# Designing a nanobody against an SsgA family regulator

Our target today is an SsgA family sporulation and cell division regulator from Streptomyces, and the sequence shown may be just one domain of it. The binder is a nanobody of 116 residues. Every structure and every binding outcome I describe is computed; nothing here has been measured at the bench.

Here is the target: MTVHVETVLNVPLDDGRLMPTRMGIAAELTPTPGLVVFPKLIDLFDYDDTIWHVTHVATGRMLPIDFPTDAHASAYAAAVGDLADWTSPTPTIDVPALIARADVHDGTVHQRVLDALTRKEN

And here is the nanobody we start from: QVQLVESGGGLVQPRGSLRLSCAASGFTVGDADMSWYRQAPGKEREMVSTIEAFSDDTNYSDSVKGRFTISRDNAKNTVYLHMNSLKPEDTAVYYCNAERGRLSPWGQGTQVTVSS

Backbone model:
């Protein structure tokens, strides 16, 4: 189900700065309030719909996991609904639990998150 | 890179006229549905006018019909709102919005003030 939401996305500029931009997006509703599904943002009007993300509406930030389809992303969003209050703009997130659930939904965790978890154990 | 920048706002007397501009970069304005919205203090944002991608079909809210005209200049990659017969109730911040596919970015707005 497609919904229109407004959020603030960080749009890359040519000079390397990120411009916070108030943006309406046509996203897919998930069973978890505060989480929607949206394809990978490339630029102001460009997205790559071969890669799908779960987006936290209150902040406009994506969870750091790539999914191959919107259905995979939506199932993941349902599966992590209990890990935080996703309607909050400042959710307290159990990151190891979030990451642990990605694999069973064909999610590819962004390498920077995996590297950060490894460093924390040293 | 990609932006919508409104300009042309200001202080104007009743029954006066203004032309607002929305200059776009990073995409072609003819390929997007372009709209003007406005938000007065204490009110919700409301649609003023829309010009459709490709067809240039226009729509207006009832409150501005016959007074405002939207137009698009593809050579300058700019959309205009020509406002005539201005009234104090037209006082608002005017925002440009573009919609294409799943994305509809907003400009930062330009203030129009119609003196009483």
């Amino acid at each position: 189900m497609t919904v229109h939401v407004e959020t603030v996305l960080n749009v890359p500029l040519d000079d390397g700065r990120l411009m916070p931009t108030r943006m309406g997006i046509a996203a897919e509703l998930t069973p978890t309030p505060g989480l929607v599904v949206f394809p990978k943002l490339i630029d102001l009007f460009d997205y790559d719909d071969t890669i799908w993300h779960v987006t936290h509406v209150a902040t406009g930030r994506m969870l750091p996991i790539d999914f191959p389809t919107d259905a995979h992303a939506s199932a993941y969003a349902a599966a992590v609904g209990d890990l935080a209050d996703w309607t909050s703009p400042t959710p307290t997130i159990d990151v190891p639990a979030l990451i642990a659930r990605a694999d069973v939904h064909d999610g590819t965790v962004h390498q920077r998150v995996l590297d950060a978890l490894t460093r924390k154990e040293n | 890179q990609v932006q919508l920048v409104e300009s042309g706002g200001g202080l104007v007397q009743p029954r006066g006229s203004l032309r607002l501009s929305c200059a776009a970069s990073g995409f072609t304005v003819g390929d997007a549905d372009m709209s003007w919205y406005r938000q007065a203090p204490g009110k919700e944002r409301e649609m003023v006018s829309t010009i459709e991608a490709f067809s240039d079909d226009t729509n207006y809210s009832d409150s501005v019909k016959g007074r405002f005209t939207i137009s698009r200049d593809n050579a300058k990659n700019t959309v205009y709102l020509h406002m005539n017969s201005l009234k104090p109730e037209d006082t608002a911040v005017y925002y440009c919005n573009a919609e294409r596919g799943r994305l509809s970015p907003w400009g930062q707005g330009t203030q129009v003030t119609v003196s009483s």

Residues are numbered straight along each chain as shown, not by an antibody numbering scheme.

Let's look at how the starting design sits. Most of its contacts come from the third binding loop, CDR3. Binder Arg102 packs against target Ala26, Phe38, Pro39, Tyr47 and Trp52, and its side chain hydrogen bonds to the backbone of Ala26. Next to it, binder Leu103 fills a greasy pocket made by target Met23, Phe38, Leu41, Phe45 and Tyr47. Binder Arg102, Ser104 and Trp106 also pair backbone to backbone with target Ala26, Gly24 and Arg22, so the loop runs along a target strand. Binder Pro105 rests on Met23, Leu44 and Phe45. Around the edge, binder Phe27 in CDR1 touches Leu44 and Phe45, Ala98 and Arg100 touch Phe45, and framework Arg45 forms a salt bridge with Glu6 while lying close to the like-charged Arg22.

That is our first working design. Each candidate changes one or two residues of whatever the working design is at that moment.

## 1. R102V with L103F

Under R102V with L103F, affinity for the target is predicted to go down sharply. Both changes fall in the heart of CDR3. Arg102 gives up a long, charged side chain for a short, greasy one, and Leu103 becomes a bulkier aromatic. The model no longer settles on a trustworthy placement, so there are no new contacts to read. A likely reason is that valine cannot replace arginine's polar bond to Ala26, but the two changes come together and we can't divide the blame. The working design stays as it was.

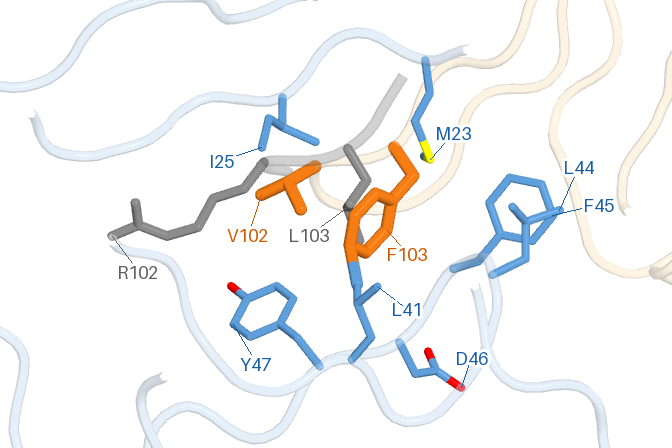
Close-up of R102V and L103F, with the old side chains in gray, the new ones in orange and target residues including Met23, Leu41, Phe45 and Tyr47 in blue. Dashes in these pictures mark polar contacts in a single prediction; the text follows the consensus of the predictions, so the two can differ.

## 2. G101K

Should G101K be made, recognition of the target is predicted to continue essentially unaltered. Position 101 is in CDR3, where glycine has no side chain and only grazes target Tyr47. Lysine brings a long, positively charged chain that now packs against that tyrosine. The extra contact is real in the model, yet it buys no clear gain, perhaps because it sits at the edge of an interface that is already well filled. The working design keeps its glycine.

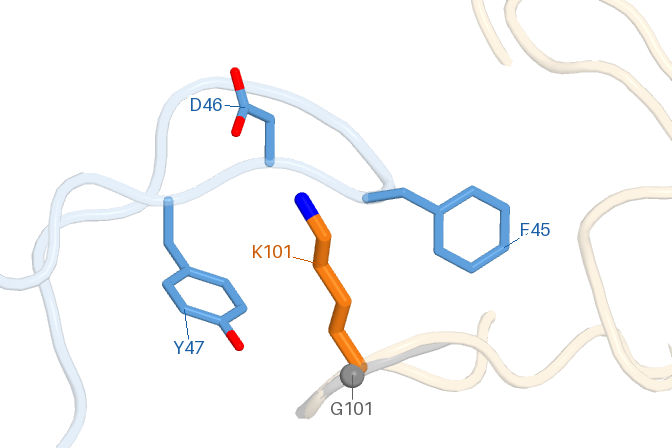
Close-up of G101K, with target residues Phe45, Asp46 and Tyr47.

## 3. D31I with G101K

The affinity conferred by D31I with G101K is predicted to exceed that of the working design. The lysine is back, now joined by a change in CDR1 that swaps a negative aspartate for a greasy isoleucine. This time Lys101 packs on target Tyr47 and also forms a salt bridge with target Asp46, a natural match of opposite charges. Residue 31 has no steady target contact before or after. Since G101K alone changes little, the gain depends on D31I being present, though the contacts don't show how. Both changes are carried forward.

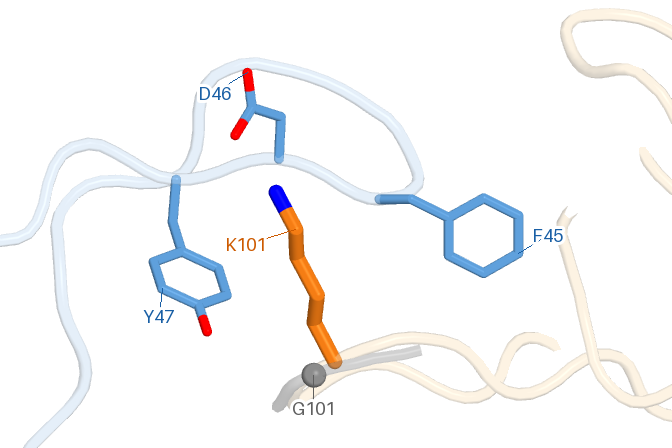
Close-up of G101K, with target residues Phe45, Asp46 and Tyr47.

## 4. F54D

Under F54D, affinity for the target is predicted to hold steady. Position 54 is in CDR2, and the change is drastic on paper: a large aromatic becomes a small, negatively charged aspartate. But neither residue makes a steady contact with the target. The simplest reading is that this part of CDR2 lies outside the working interface, so its chemistry hardly registers. The working design keeps Phe54.

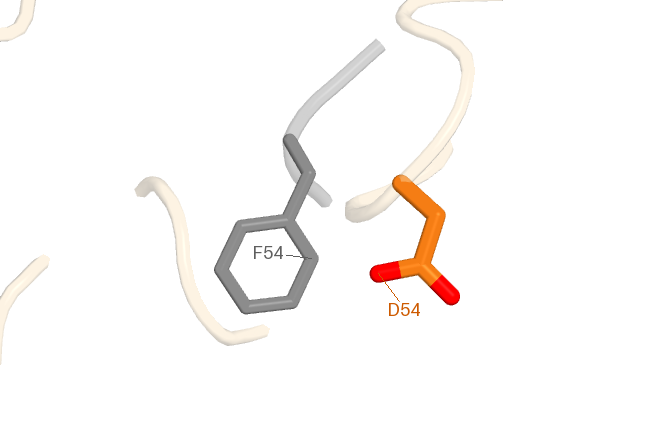
Close-up of F54D, where no target residue is close enough to be drawn.

## 5. A32S with R102S

Should A32S and R102S be made together, recognition of the target is predicted to deteriorate badly. Ala32, in CDR1, packs on target Phe45. Arg102 keeps the role we saw at the start and, in the current working design, also forms a salt bridge with target Glu28. Serine is short and uncharged, so it cannot make that salt bridge, which probably contributes to the loss. The model gives no reliable pose for the pair, and the share owed to A32S stays unknown. Neither change is kept.

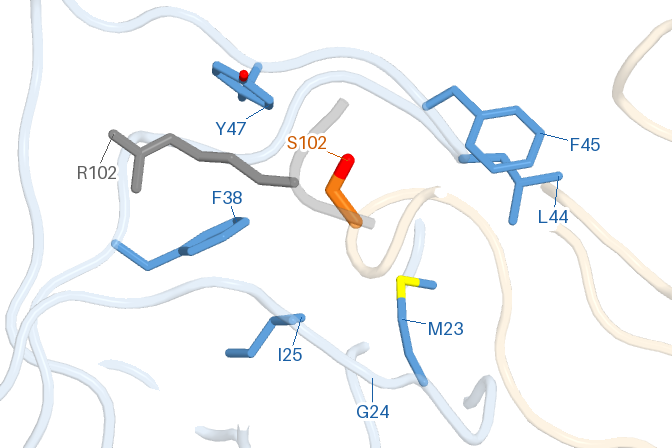
Close-up of R102S, laid onto the earlier design's pose, with target residues including Gly24, Phe38, Phe45 and Tyr47.

## 6. L103H with S104Y

The affinity conferred by L103H with S104Y is predicted to trail far behind that of the working design. Leu103 sits in the greasy pocket, and histidine is more polar. Ser104 is a small residue whose side chain hydrogen bonds to the backbone of target Gly24, and tyrosine is far larger. Once again the placement can't be trusted. A polar ring in a greasy pocket and a bulky one beside glycine are both plausible culprits, and this candidate cannot separate them. The working design stands.

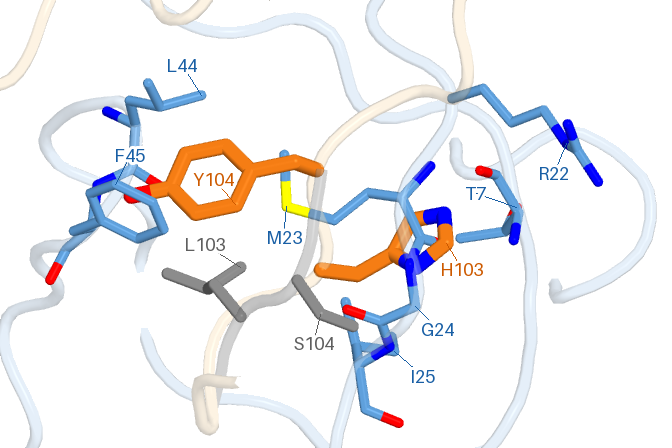
Close-up of L103H and S104Y, laid onto the earlier design's pose, with target residues including Met23, Gly24, Leu44 and Phe45.

## 7. V29K with T58I

Under V29K with T58I, affinity for the target is predicted to go up. Position 29 is in CDR1 and gains a positive charge; position 58 is in CDR2 and turns from polar to greasy. Neither residue touches the target steadily, before or after. What moves is elsewhere: the side chain of binder Arg100 now hydrogen bonds to the backbone of target Phe45, and Leu103 reaches Asp46, while Phe27 lets go of Leu44. Those shifts fit the improvement, but don't tell us which change brings it. Both are carried forward.

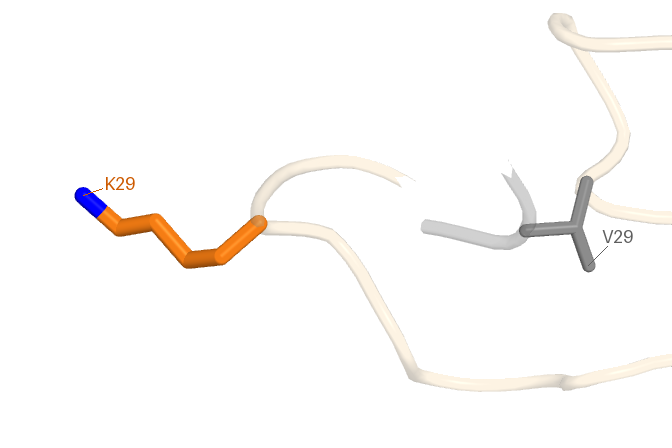
Close-up of V29K, with the old binder laid onto the new pose and no target residue close enough to be drawn.

## 8. K101W

Should K101W be made, recognition of the target is predicted to deteriorate. In the working design, Lys101 packs on target Tyr47 and bridges to Asp46. Tryptophan keeps the contact with Tyr47, as you might expect of one aromatic beside another, but it has no charge to offer Asp46. Losing that salt bridge is the likeliest reason for the drop. The working design keeps its lysine.

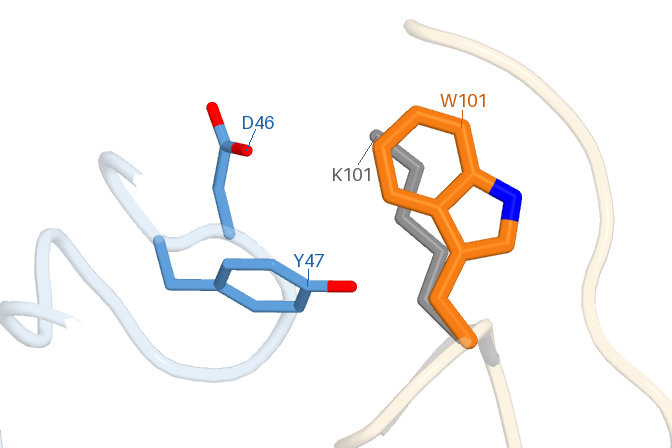
Close-up of K101W, with target residues Asp46 and Tyr47.

## 9. K101P with L103F

The affinity conferred by K101P with L103F is predicted to trail far behind that of the working design. Proline removes the lysine charge and stiffens the chain, while phenylalanine asks the Leu103 pocket to accept a larger, aromatic side chain. No dependable pose comes out. Lost charge at 101 may be part of it, but this is the second time L103F arrives with a partner, so its own effect remains open. Neither change is kept.

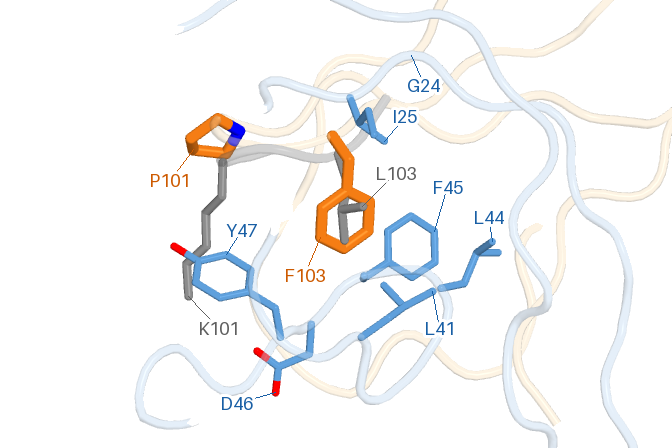
Close-up of K101P and L103F, with target residues including Ile25, Leu41, Phe45, Asp46 and Tyr47.

## 10. R100I

Under R100I, affinity for the target is predicted to go down sharply, and this time a single change is responsible. Arg100, in CDR3, packs on target Phe45 and hydrogen bonds to its backbone. Isoleucine keeps the packing but cannot make the hydrogen bond. Nearby contacts reshuffle too: Lys29 and Lys101 move onto Phe45, while Phe27 and Ala98 leave it, and Lys101 loses its salt bridge with Asp46. It seems that grease alone is not enough here, and that a polar, charged side chain is needed. Arg100 stays.

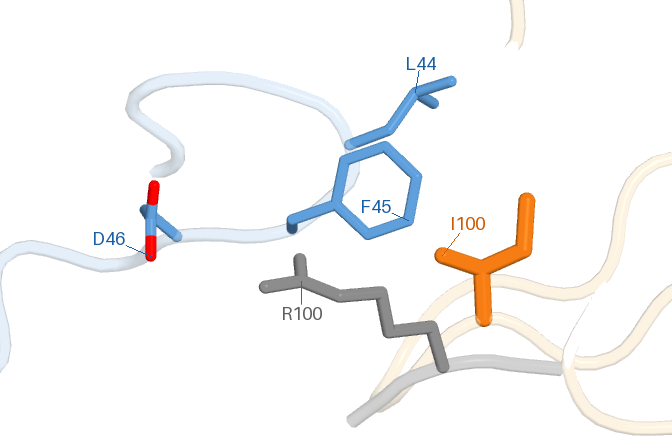
Close-up of R100I, with target residues Leu44, Phe45 and Asp46.

## 11. R102L

Should R102L be made, recognition of the target is predicted to deteriorate, plainly though not drastically. Here we finally see position 102 changed on its own. Leucine keeps the backbone pairing with target Ala26 and still packs on Ala26, Phe38, Pro39 and Tyr47. It loses the side-chain hydrogen bond to Ala26, the salt bridge with Glu28 and the contact with Trp52. The likely reason is that leucine supplies the bulk of arginine but not its charge. The working design keeps Arg102.

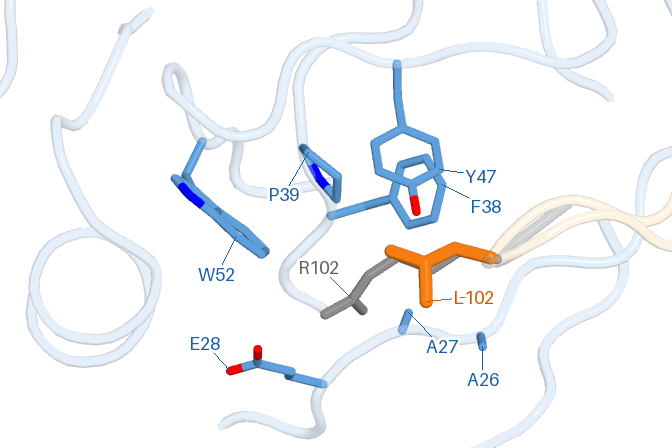
Close-up of R102L, with target residues including Ala26, Glu28, Phe38, Tyr47 and Trp52.

## 12. F27W with P105G

The affinity conferred by F27W with P105G is predicted to trail far behind that of the working design. Phe27 in CDR1 packs on target Phe45, and tryptophan would be a larger aromatic in its place. Pro105, late in CDR3, packs on Met23, Leu44 and Phe45, and glycine has no side chain to do that. The pose is unreliable, but lost packing at 105 is a reasonable suspect. The part played by F27W can't be judged. The working design is unchanged.

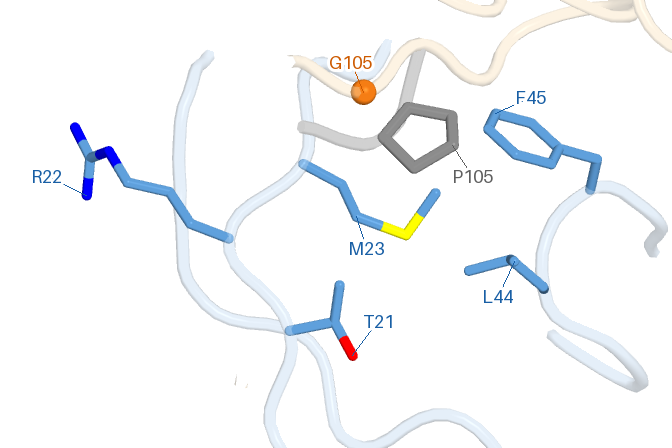
Close-up of P105G, with target residues including Arg22, Met23, Leu44 and Phe45.

## 13. P105Y

Under P105Y, affinity for the target is predicted to go down sharply. Now Pro105 is changed alone, and in the other direction: from a compact ring to a large aromatic with a polar tip. The model finds no placement it can stand behind. Tyrosine is probably too big for the spot between Met23, Leu44 and Phe45 that proline fills. Proline stays in the working design.

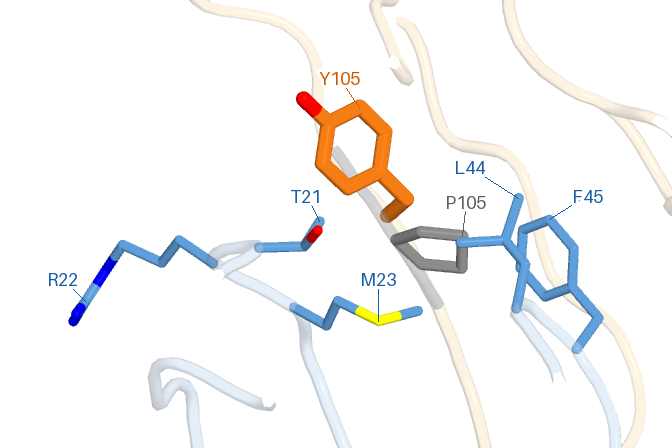
Close-up of P105Y, with target residues including Arg22, Met23, Leu44 and Phe45.

## 14. L103I with S104G

Should L103I and S104G be made together, recognition of the target is predicted to deteriorate badly. Isoleucine is as greasy as leucine but shaped differently: it keeps Phe38, Phe45 and Asp46, picks up Ile25, and loses Met23, Leu41 and Tyr47. Gly104 keeps its backbone pairing with target Gly24 but has no side chain to add a second hydrogen bond. The whole pose shifts, and Arg100 and Arg102 lose polar bonds as well. The drop fits these losses, without saying which change starts them. Neither is carried forward.

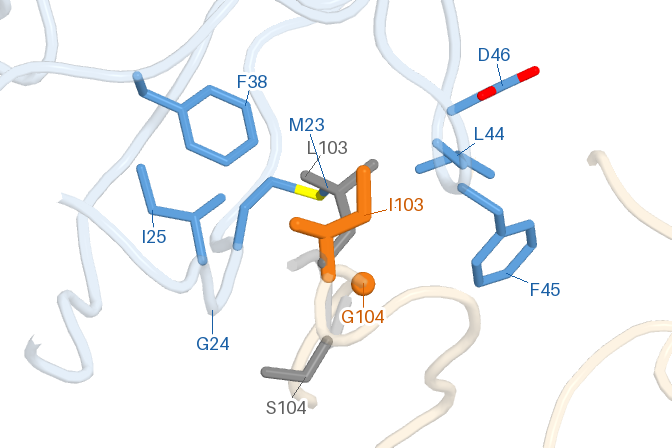
Close-up of L103I and S104G, with target residues including Met23, Gly24, Ile25, Phe38 and Phe45.

## 15. L103K with P105A

The affinity conferred by L103K with P105A is predicted to trail far behind that of the working design. Lysine puts a positive charge where Leu103 fills a largely greasy pocket, and alanine offers less surface than Pro105 for packing. There is no trustworthy pose to inspect. Burying a charge among greasy side chains is costly, so L103K is a fair suspect, but P105A may share the blame. The working design holds.

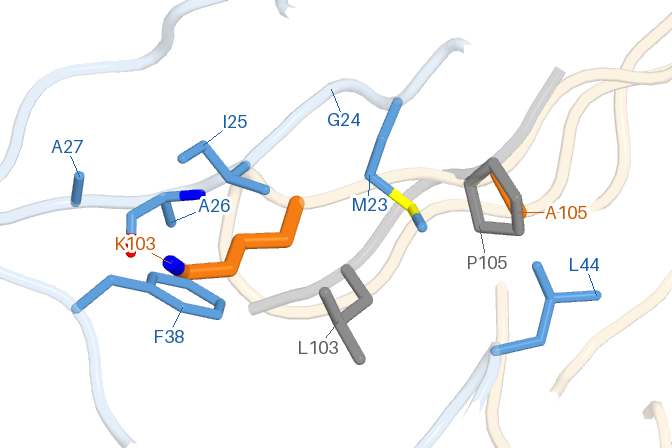
Close-up of L103K and P105A, laid onto the earlier design's pose, with target residues including Met23, Ile25, Phe38 and Leu44.

## 16. F27L with P105V

Under F27L with P105V, affinity for the target is predicted to go down sharply. This one is instructive because many contacts survive. Leu27 packs on target Leu44 and Phe45, and Val105 keeps Met23 and Phe45, though not Leu44. Ala32 even gains Phe45. Against that, Arg45 loses its salt bridge with Glu6, and Leu103 loses Tyr47. These losses point the right way but don't fully explain so large a drop. Phe27 and Pro105 both stay.

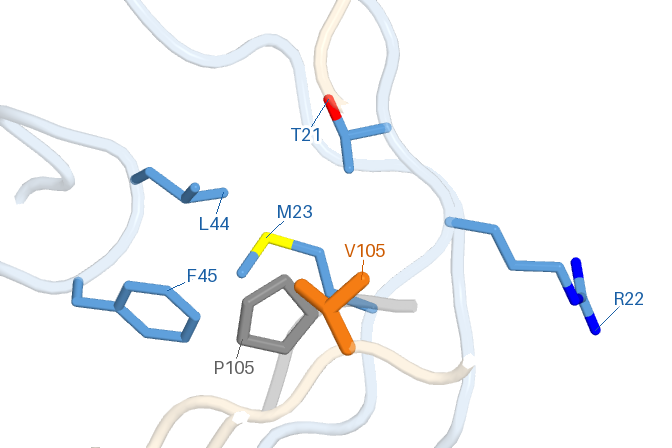
Close-up of P105V, with target residues including Arg22, Met23, Leu44 and Phe45.

## 17. S104G

Should S104G be made, recognition of the target is predicted to deteriorate badly. So this change is enough to do serious damage without any partner. Ser104 hydrogen bonds through its side chain to the backbone of target Gly24, and glycine has no side chain to do so. That missing bond is the likely reason, perhaps along with a looser loop, although the unreliable pose leaves it unconfirmed. The working design keeps its serine.

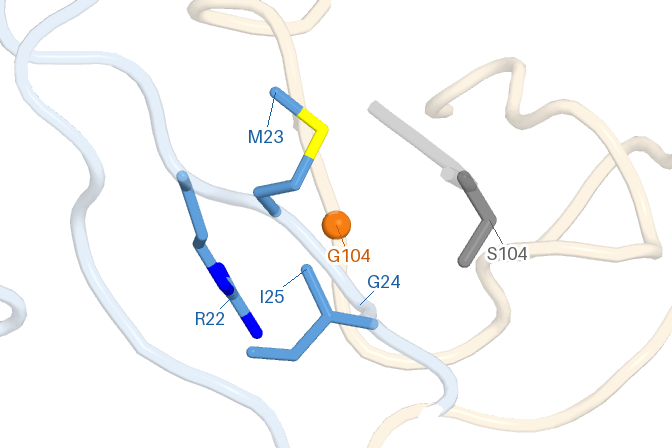
Close-up of S104G, laid onto the earlier design's pose, with target residues Arg22, Met23, Gly24 and Ile25.

## 18. D33T

The affinity conferred by D33T is predicted to exceed that of the working design. Position 33 is in CDR1, and a negative aspartate becomes a neutral threonine. Neither touches the target steadily. Around it, though, Ile31 now packs on target Phe45, and Arg100 takes up a salt bridge with Asp46 as Lys101 gives up its own. One possible reason is that a binder with less negative charge suits an acidic residue like Asp46 better. The change is carried forward.

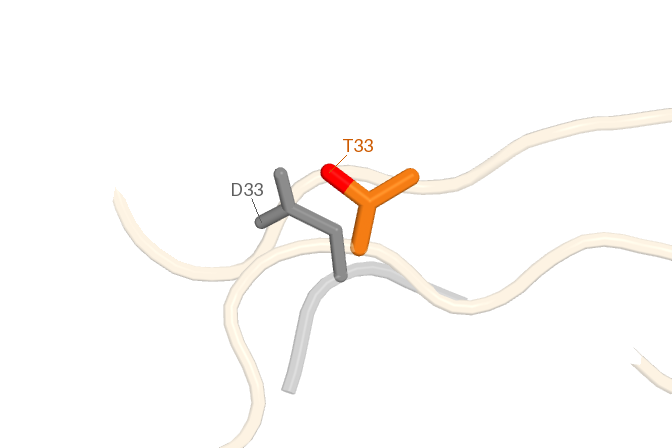
Close-up of D33T, where no target residue is close enough to be drawn.

## Where the working design ends up

The best design overall carries five changes from the start: V29K, D31I, D33T, T58I and G101K. Its predicted improvement over the starting design is large, and the model is confident of its interface.

Here is its sequence: QVQLVESGGGLVQPRGSLRLSCAASGFTKGIATMSWYRQAPGKEREMVSTIEAFSDDINYSDSVKGRFTISRDNAKNTVYLHMNSLKPEDTAVYYCNAERKRLSPWGQGTQVTVSS

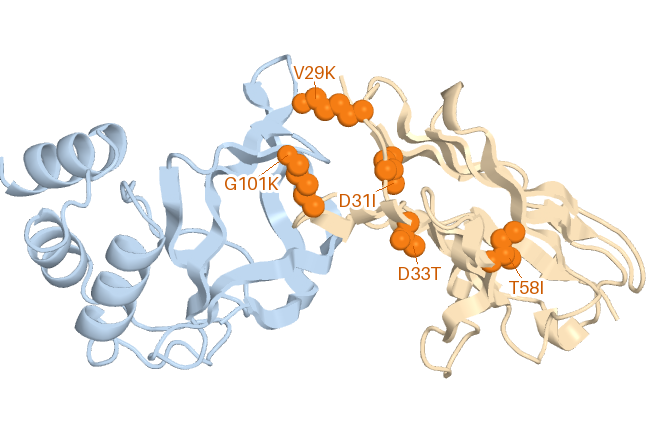
The whole final complex, with the target in pale blue, the binder in pale orange and the side chains that differ from the start as orange spheres.

## What this target wants from a binder

The predictions favor a CDR3 that runs along the target strand from Arg22 to Ala26, with each side chain suited to its neighbors.

Position 102 favors arginine, which reaches Ala26 and Glu28. Leucine alone costs affinity in the model, and valine and serine fail in company. Position 100 also favors arginine, bonding to the Phe45 backbone and, in the final design, to Asp46; isoleucine is a poor substitute.

Position 103 appears to want leucine in its greasy pocket. Phenylalanine, histidine, isoleucine and lysine all come with large predicted losses, but always alongside another change, so that lesson keeps some doubt. Position 104 favors serine: glycine alone is harmful, and tyrosine fails together with L103H. Position 105 favors proline. Tyrosine alone is harmful, and glycine, alanine and valine do badly in pairs.

Around that core, the predictions favor positive charge facing Asp46. In the final design Lys29 and Arg100 both bridge to it, while Lys101 packs on Tyr47. Lysine at 101 does little by itself in the starting design, yet replacing it with tryptophan later is costly. In CDR1, two of the gains involve removing an aspartate, at 31 and at 33, and Ile31 ends up on Phe45.

So what should you avoid? Going by these predictions, avoid trimming or swapping the arginines at 100 and 102, enlarging Pro105, or stripping the side chain from Ser104. And don't expect much from position 54, where even a drastic change leaves the prediction where it was.